# Side-chain chemistry of a minibinder against a peptidase C51 domain

A surface built from strands and loops presents two chemical demands. Its nonpolar side chains need partners of complementary shape, while its exposed backbone groups need hydrogen bonds to replace those they make with water. The site studied here, on a peptidase C51 domain-containing protein from Chromatiaceae, posed both to a 63-residue helical minibinder.

Target sequence: MGLKWQCVEFARRWLVERRGLDFASVATAADIWDEVQVYRDLEDGREWLVTSHPNGSPLPPKPGDLFVYGRGYRGTGHVAVVVEVAKDRGWLAIAEQNFDNRPWPGTYARRLPLVRHTGVSGVGWWVLDAYLIGWKRAVDPGLAE

Starting binder sequence: NEDIELEGKEQNLSESDLTLLRKLYVEIFNEIQAQFPGKLTAYELNRASTIIARREWRAIKAQ

Predicted structure:
Amino acid sequence: MGLKWQCVEFARRWLVERRGLDFASVATAADIWDEVQVYRDLEDGREWLVTSHPNGSPLPPKPGDLFVYGRGYRGTGHVAVVVEVAKDRGWLAIAEQNFDNRPWPGTYARRLPLVRHTGVSGVGWWVLDAYLIGWKRAVDPGLAE
Amino acid sequence: NEDIELEGKEQNLSESDLTLLRKLYVEIFNEIQAQFPGKLTAYELNRASTIIARREWRAIKAQ
């Protein structure tokens, strides 16, 4: 069973502590992509819609997004949290719990190239990390104007 | 699974399709290299360029 649950638990704790949001249990991190369609606001019980943005999306990643990785990553996938996007959008940073023989120490940031490409369908944003499916984003129902 | 695995492995690609894919690959490779001068490995450049080129090729074919 290993350390696969550490990445999901880290992402959950980040959302709970920094945004007051939680999501339902999943069997593996990769399942977040298809199965997590709402977050629950822990203060008032409202559900926030969670939108999915495949890698290459016209909407670039933002701090607070979850990066979800497919099952090519160790059979279970992986999940990380976007914590910073450079002002020039040349890179972004993610926080994650990677089991690489490290205890649960708090945030652990890694920088990734963020590529902009304009094609026939417009601008697309590509994050260069293996097995990345895309990013999940909560839509605040109070800000839906 | 939403991995960027190109479905063209089993497709019959015409000579014009291959020409377009090669052109897209070169253009995108140069674009990425210009965005990240000296910052990416050859593997990262080749993989990113291939994935993005095939996605763009599919978008063009769907027009």

Every structure and every effect on binding described here came from computation, not experiment. Each variant was made from, and compared with, the best design so far, called the working design.

## Glutamine in place of Ile28, arginine in place of Leu40

The binder with these swaps was predicted to underperform the starting design. Ile28, in helix 2, had rested against target His117, and Leu40, in the following loop, against target Pro113. The variant could not be placed reliably. Polar replacements may have suited these contacts poorly, but neither swap was isolated.

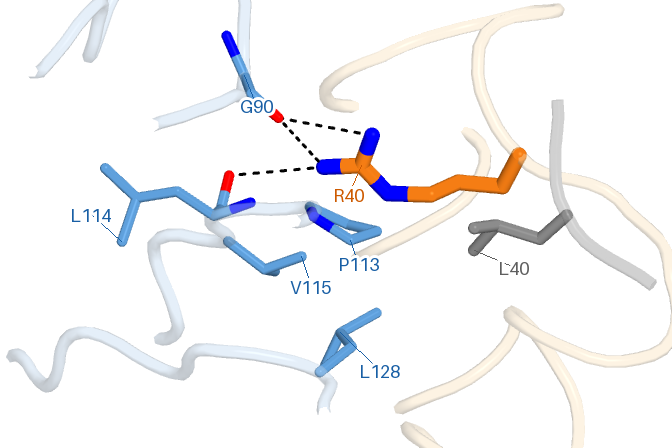
Arginine (orange) in place of Leu40 (gray), with target residues including Pro113 and Leu128 in blue. These views use one predicted model apiece and draw its polar contacts as dashes; a bond that most other predictions lack is treated as absent in the text.

## Leucine in place of Ile28

The Leu28 variant showed reduced predicted binding, and its pose was uncertain. Leucine differs from isoleucine only in where it branches, so the contact with target His117 probably depended on shape as well as hydrophobicity.

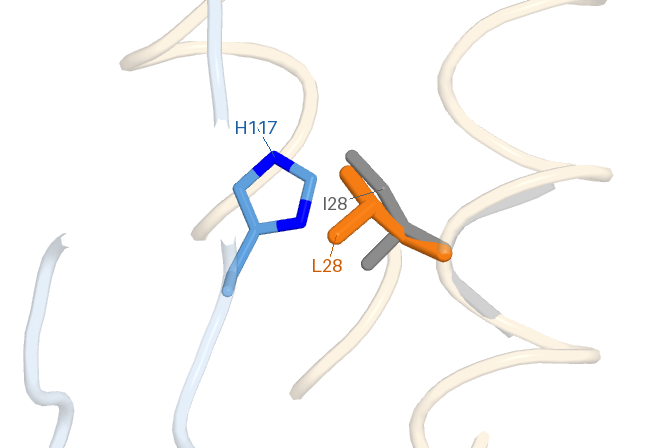
Leucine in place of Ile28, beside target His117.

## Aspartate in place of Glu2

Next came aspartate at position 2, which left modelled binding about the same and was not retained. Glu2, in helix 1, had made no lasting target contact, consistent with a neutral result, although the variant had no dependable pose.

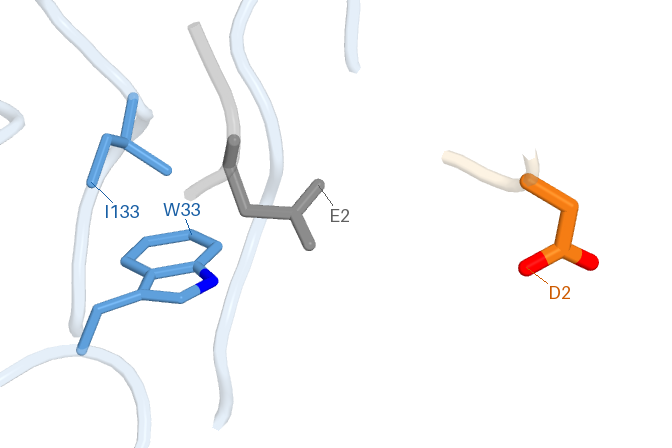
Aspartate in place of Glu2, overlaid on the earlier pose, with target Trp33 and Ile133.

## Isoleucine in place of Leu40, phenylalanine in place of Gln63

The binder with this pair was computed to bind less well than the working design. Leu40 had met target Pro113, while the terminal Gln63 had only grazed target Val120. Without a reliable pose, the loss could not be assigned to either swap.

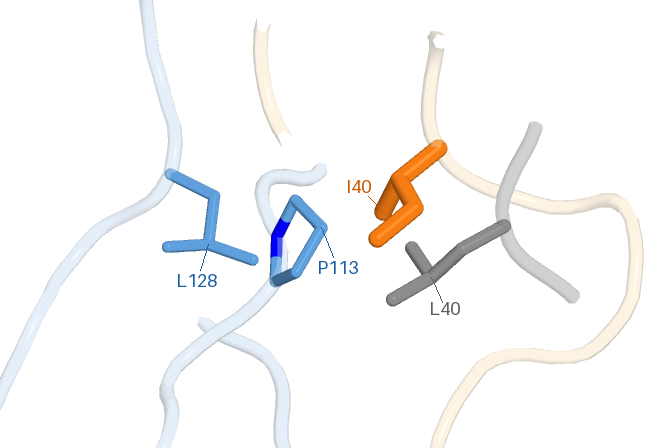
Isoleucine in place of Leu40, with target Pro113 and Leu128.

## Valine in place of Leu24, glycine in place of Ala48

This variant showed greatly improved predicted binding and became the working design. Position 24, in helix 2, had no steady target contact before or after. In helix 3, Ala48 had packed against target Leu128, which glycine merely brushed. Smaller residues may have let the helices settle differently, but the contacts did not explain the gain.

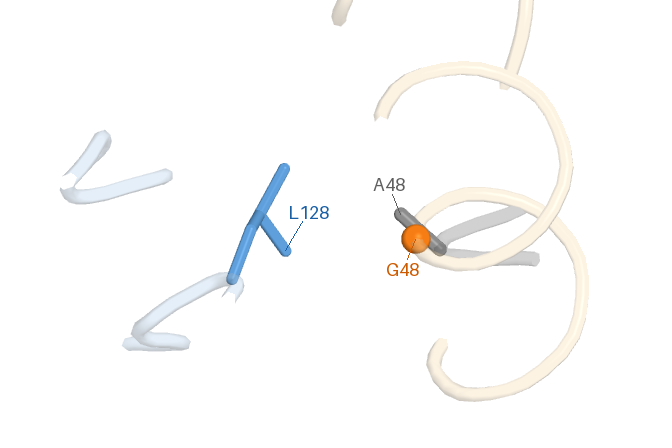
Glycine in place of Ala48, beside target Leu128.

## Glutamine in place of Glu44

The next swap, glutamine at position 44 in helix 3, helped modelled binding and was kept. Glutamate had skimmed target Pro113 and Leu128, whereas glutamine lay against Pro113. Binder Leu40 also gained target Leu128, while binder Ile32 lost target Val115. An amide costs less to remove from water than a carboxylate, which plausibly favored it beside this nonpolar patch.

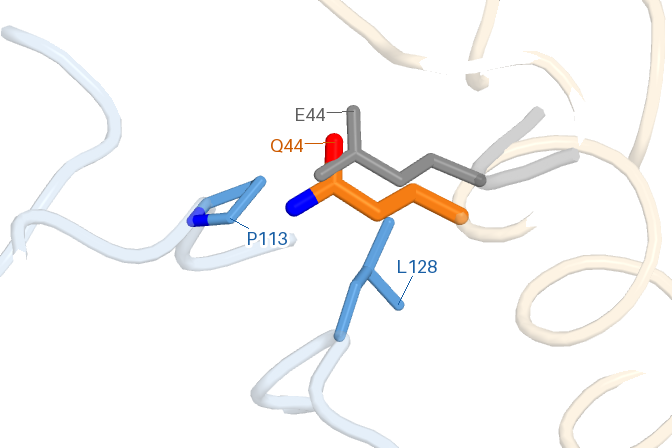
Glutamine in place of Glu44, with target Pro113 and Leu128.

## Glutamine in place of Phe36

The binder with Gln36 was predicted to outbind the working design and replaced it. From the binder's loop, phenylalanine had covered target Gly90, Pro113 and Val115. Glutamine instead hydrogen-bonded to the backbone of target Gly90 and Leu114, and binder Ile32 regained target Val115. The amide apparently satisfied backbone groups that a phenyl ring could only cover.

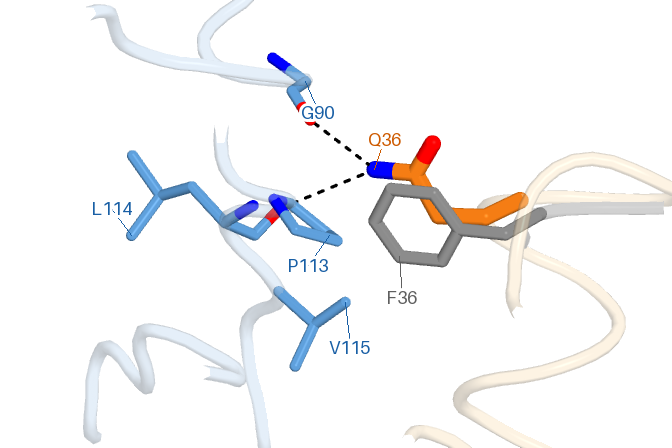
Glutamine in place of Phe36, with target Gly90, Pro113, Leu114 and Val115.

## Proline, isoleucine, histidine and tyrosine in place of Ile28, Gln36, Arg55 and Glu56

This variant showed sharply reduced predicted binding and no trustworthy pose. Ile28 had contacted target His117. Gln36, Arg55 and Glu56 had all bonded to target backbone, the latter two from helix 3 to Gly56 and Val120, respectively. Isoleucine cannot form side-chain hydrogen bonds, and proline tends to break helices, so several causes were possible.

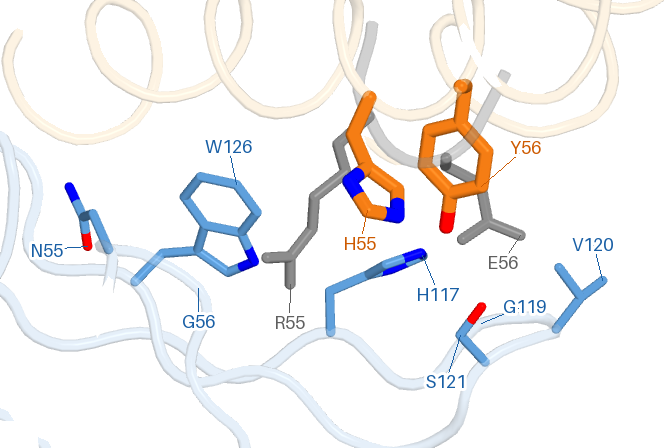
Histidine and tyrosine in place of Arg55 and Glu56, overlaid on the earlier pose, with target Gly56, His117, Val120 and Trp126.

## Glutamate in place of Gln35

Glutamate was then tried at position 35, in helix 2, and it hurt computed binding. It preserved glutamine's hydrogen bond to the backbone of target Arg116 and added contact with target Val115. The contacts alone did not explain the decline, although holding a charge against valine may have been costly.

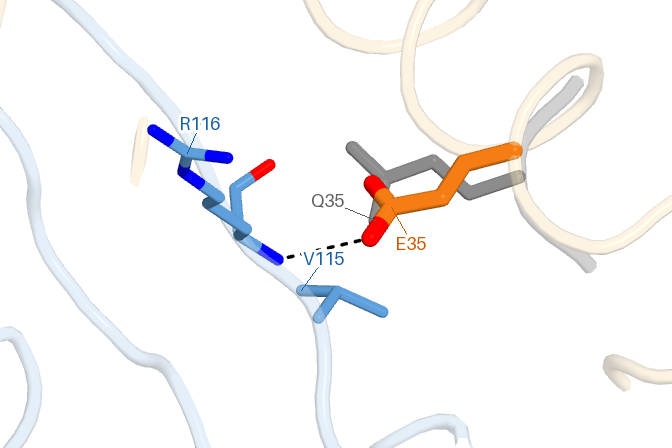
Glutamate in place of Gln35, with target Val115 and Arg116.

## Phenylalanine in place of Ile28

The binder with Phe28 was predicted to fall far short of the working design. The ring still met target His117, but binder Gln44 lost target Leu128 and binder Ile60 lost target Val120. These distant losses suggested that the extra bulk shifted how the binder sat.

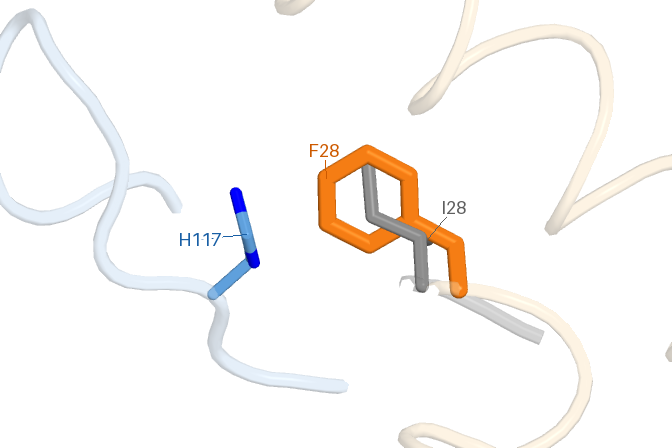
Phenylalanine in place of Ile28, beside target His117.

## Asparagine, arginine, alanine and glutamine in place of Gln11, Phe29, Thr50 and Ile51

This variant showed improved modelled binding, and all four swaps were carried forward. Positions 11, 29 and 50, one in each helix, made no steady target contact in either form. In helix 3, Gln51 lay against target Trp126 as isoleucine had, while binder Gln44 lost target Leu128. The contacts did not account for the gain, and no single swap could be credited.

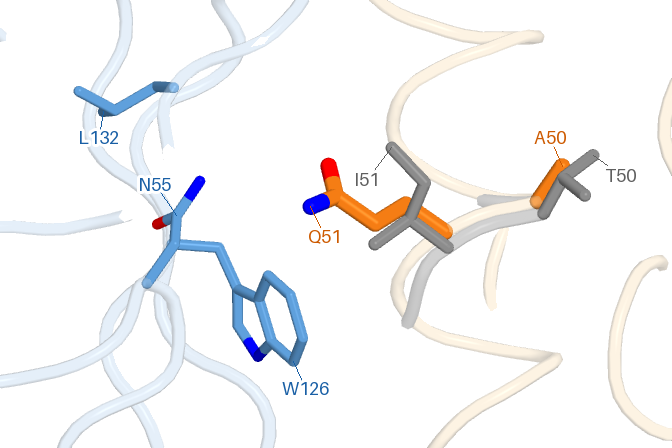
Glutamine and alanine in place of Ile51 and Thr50, with target Asn55, Trp126 and Leu132.

## Isoleucine in place of Arg55

Isoleucine at position 55 made little difference to predicted binding and was not kept. Arginine had touched target Gly56 and Trp126 and bonded to the Gly56 backbone. Isoleucine retained only Trp126, and binder Gln36 lost its packing against target Gly90. Arginine's hydrogen bond therefore seemed dispensable.

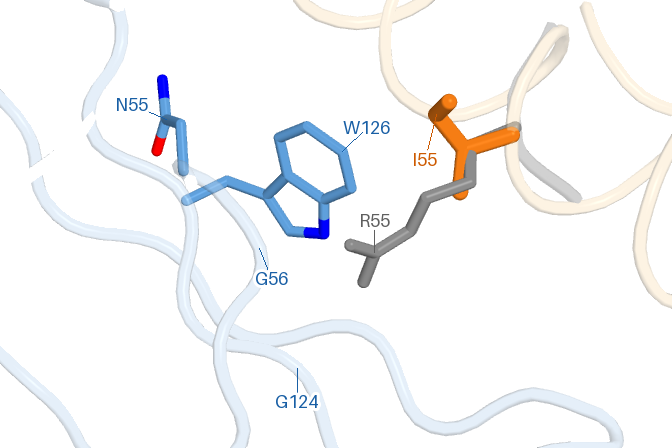
Isoleucine in place of binder Arg55, with target Asn55, Gly56, Gly124 and Trp126.

## Leucine in place of Glu56

The binder with Leu56 was computed to underperform the working design. Glutamate had lain against target Gly119 and bonded to the backbone of Val120, whereas leucine only grazed these residues and His117. Binder Arg55 also lost target Gly56, and binder Ile60 lost target Val120. Glutamate's hydrogen bond may have anchored this end of helix 3.

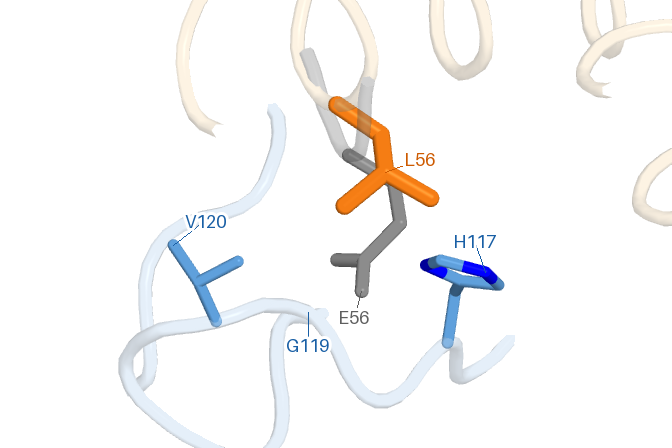
Leucine in place of Glu56, with target His117, Gly119 and Val120.

## Asparagine in place of Arg47, glutamate in place of Arg55

This variant showed essentially unchanged predicted binding and was set aside. Position 47, in helix 3, gave up a marginal contact with target Tyr131. Glu55 kept target Trp126 but not Gly56, and binder Glu56 gained a hydrogen bond to target His117. Positive charge appeared unnecessary here, although opposing effects could have cancelled.

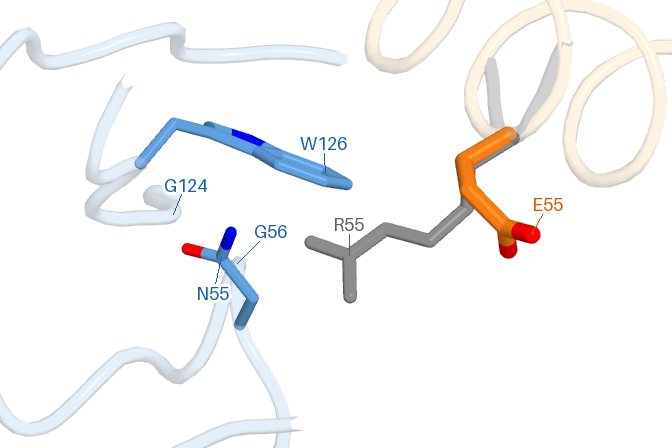
Glutamate in place of binder Arg55, with target Asn55, Gly56, Gly124 and Trp126.

## Valine, serine, valine and proline in place of Ile28, Glu31, Leu40 and Ile52

Taken together, these swaps severely hurt modelled binding and left no reliable pose. Ile28, Glu31 and Ile52 had all engaged target His117, Glu31 through a hydrogen bond, while Leu40 had met target Pro113 and Leu128. Shorter side chains may have thinned these contacts, and proline may have distorted helix 3.

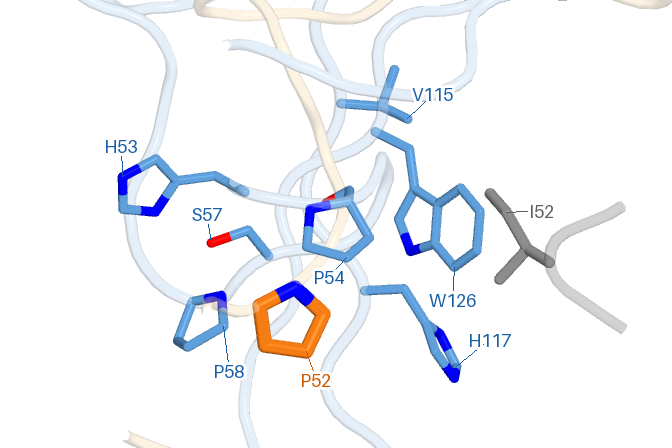
Proline in place of Ile52, overlaid on the earlier pose, with target residues including Val115, His117 and Trp126.

## Leucine in place of Ile52

The binder with Leu52 was predicted to underperform the working design by a wide margin. Both isomers contacted target His117 and Trp126. Binder Glu31 gained packing against His117, while binder Gln36 lost packing against target Gly90. These small changes did not explain so large a decline, which may have reflected a close fit around isoleucine's branch.

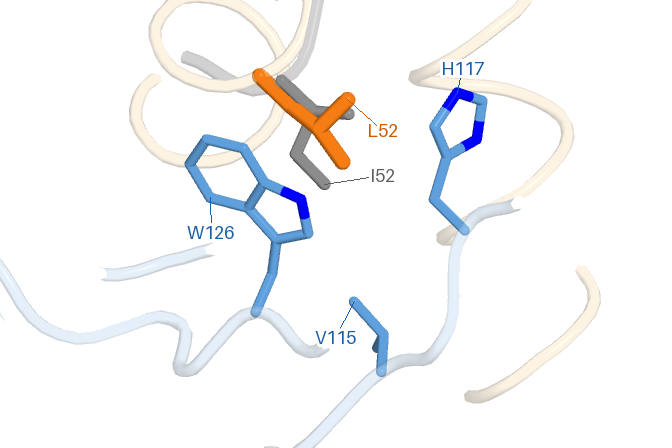
Leucine in place of Ile52, with target Val115, His117 and Trp126.

## The resulting design and the preferences of the site

The best design overall carried Asn11, Val24, Arg29, Gln36, Gln44, Gly48, Ala50 and Gln51. Its interface was modelled with confidence, and its predicted binding far exceeded that of the starting design.

Final binder sequence: NEDIELEGKENNLSESDLTLLRKVYVEIRNEIQAQQPGKLTAYQLNRGSAQIARREWRAIKAQ

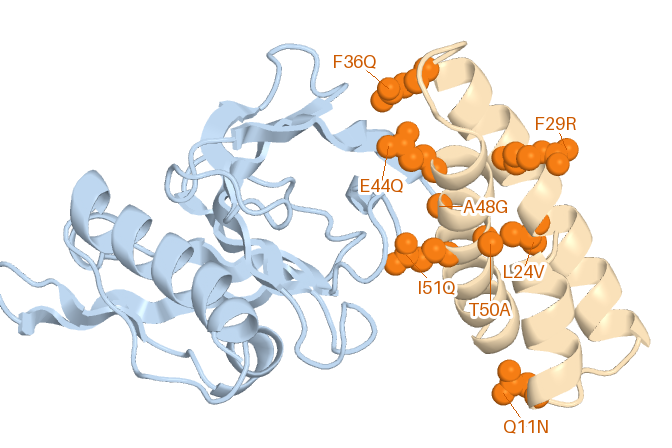
The final complex, with the target pale blue, the binder pale orange and side chains that differ from the start as orange spheres.

The predictions favored isoleucine at binder positions 28 and 52, flanking target His117 alongside a hydrogen bond from Glu31. Binder Ile32, Leu40 and Ile60 supplied further nonpolar contacts, though none was varied alone. Toward the target backbone, the models preferred hydrogen-bonding side chains: glutamine at 35 for Arg116, glutamine at 36 for Gly90 and Leu114, and glutamate at 56 for Val120. Neutral glutamine also suited position 44, beside target Pro113.

Smaller residues at 24 and 48 were favored as a pair. Against target Trp126, Gln51 was supported only as part of a group, and position 55 tolerated quite different side chains. The predictions argued against glutamate at 35 or 44, leucine at 28, 52 or 56, and phenylalanine at 28 or 36. Proline within the contacting helices also appeared unfavorable, although it was tried only alongside other swaps.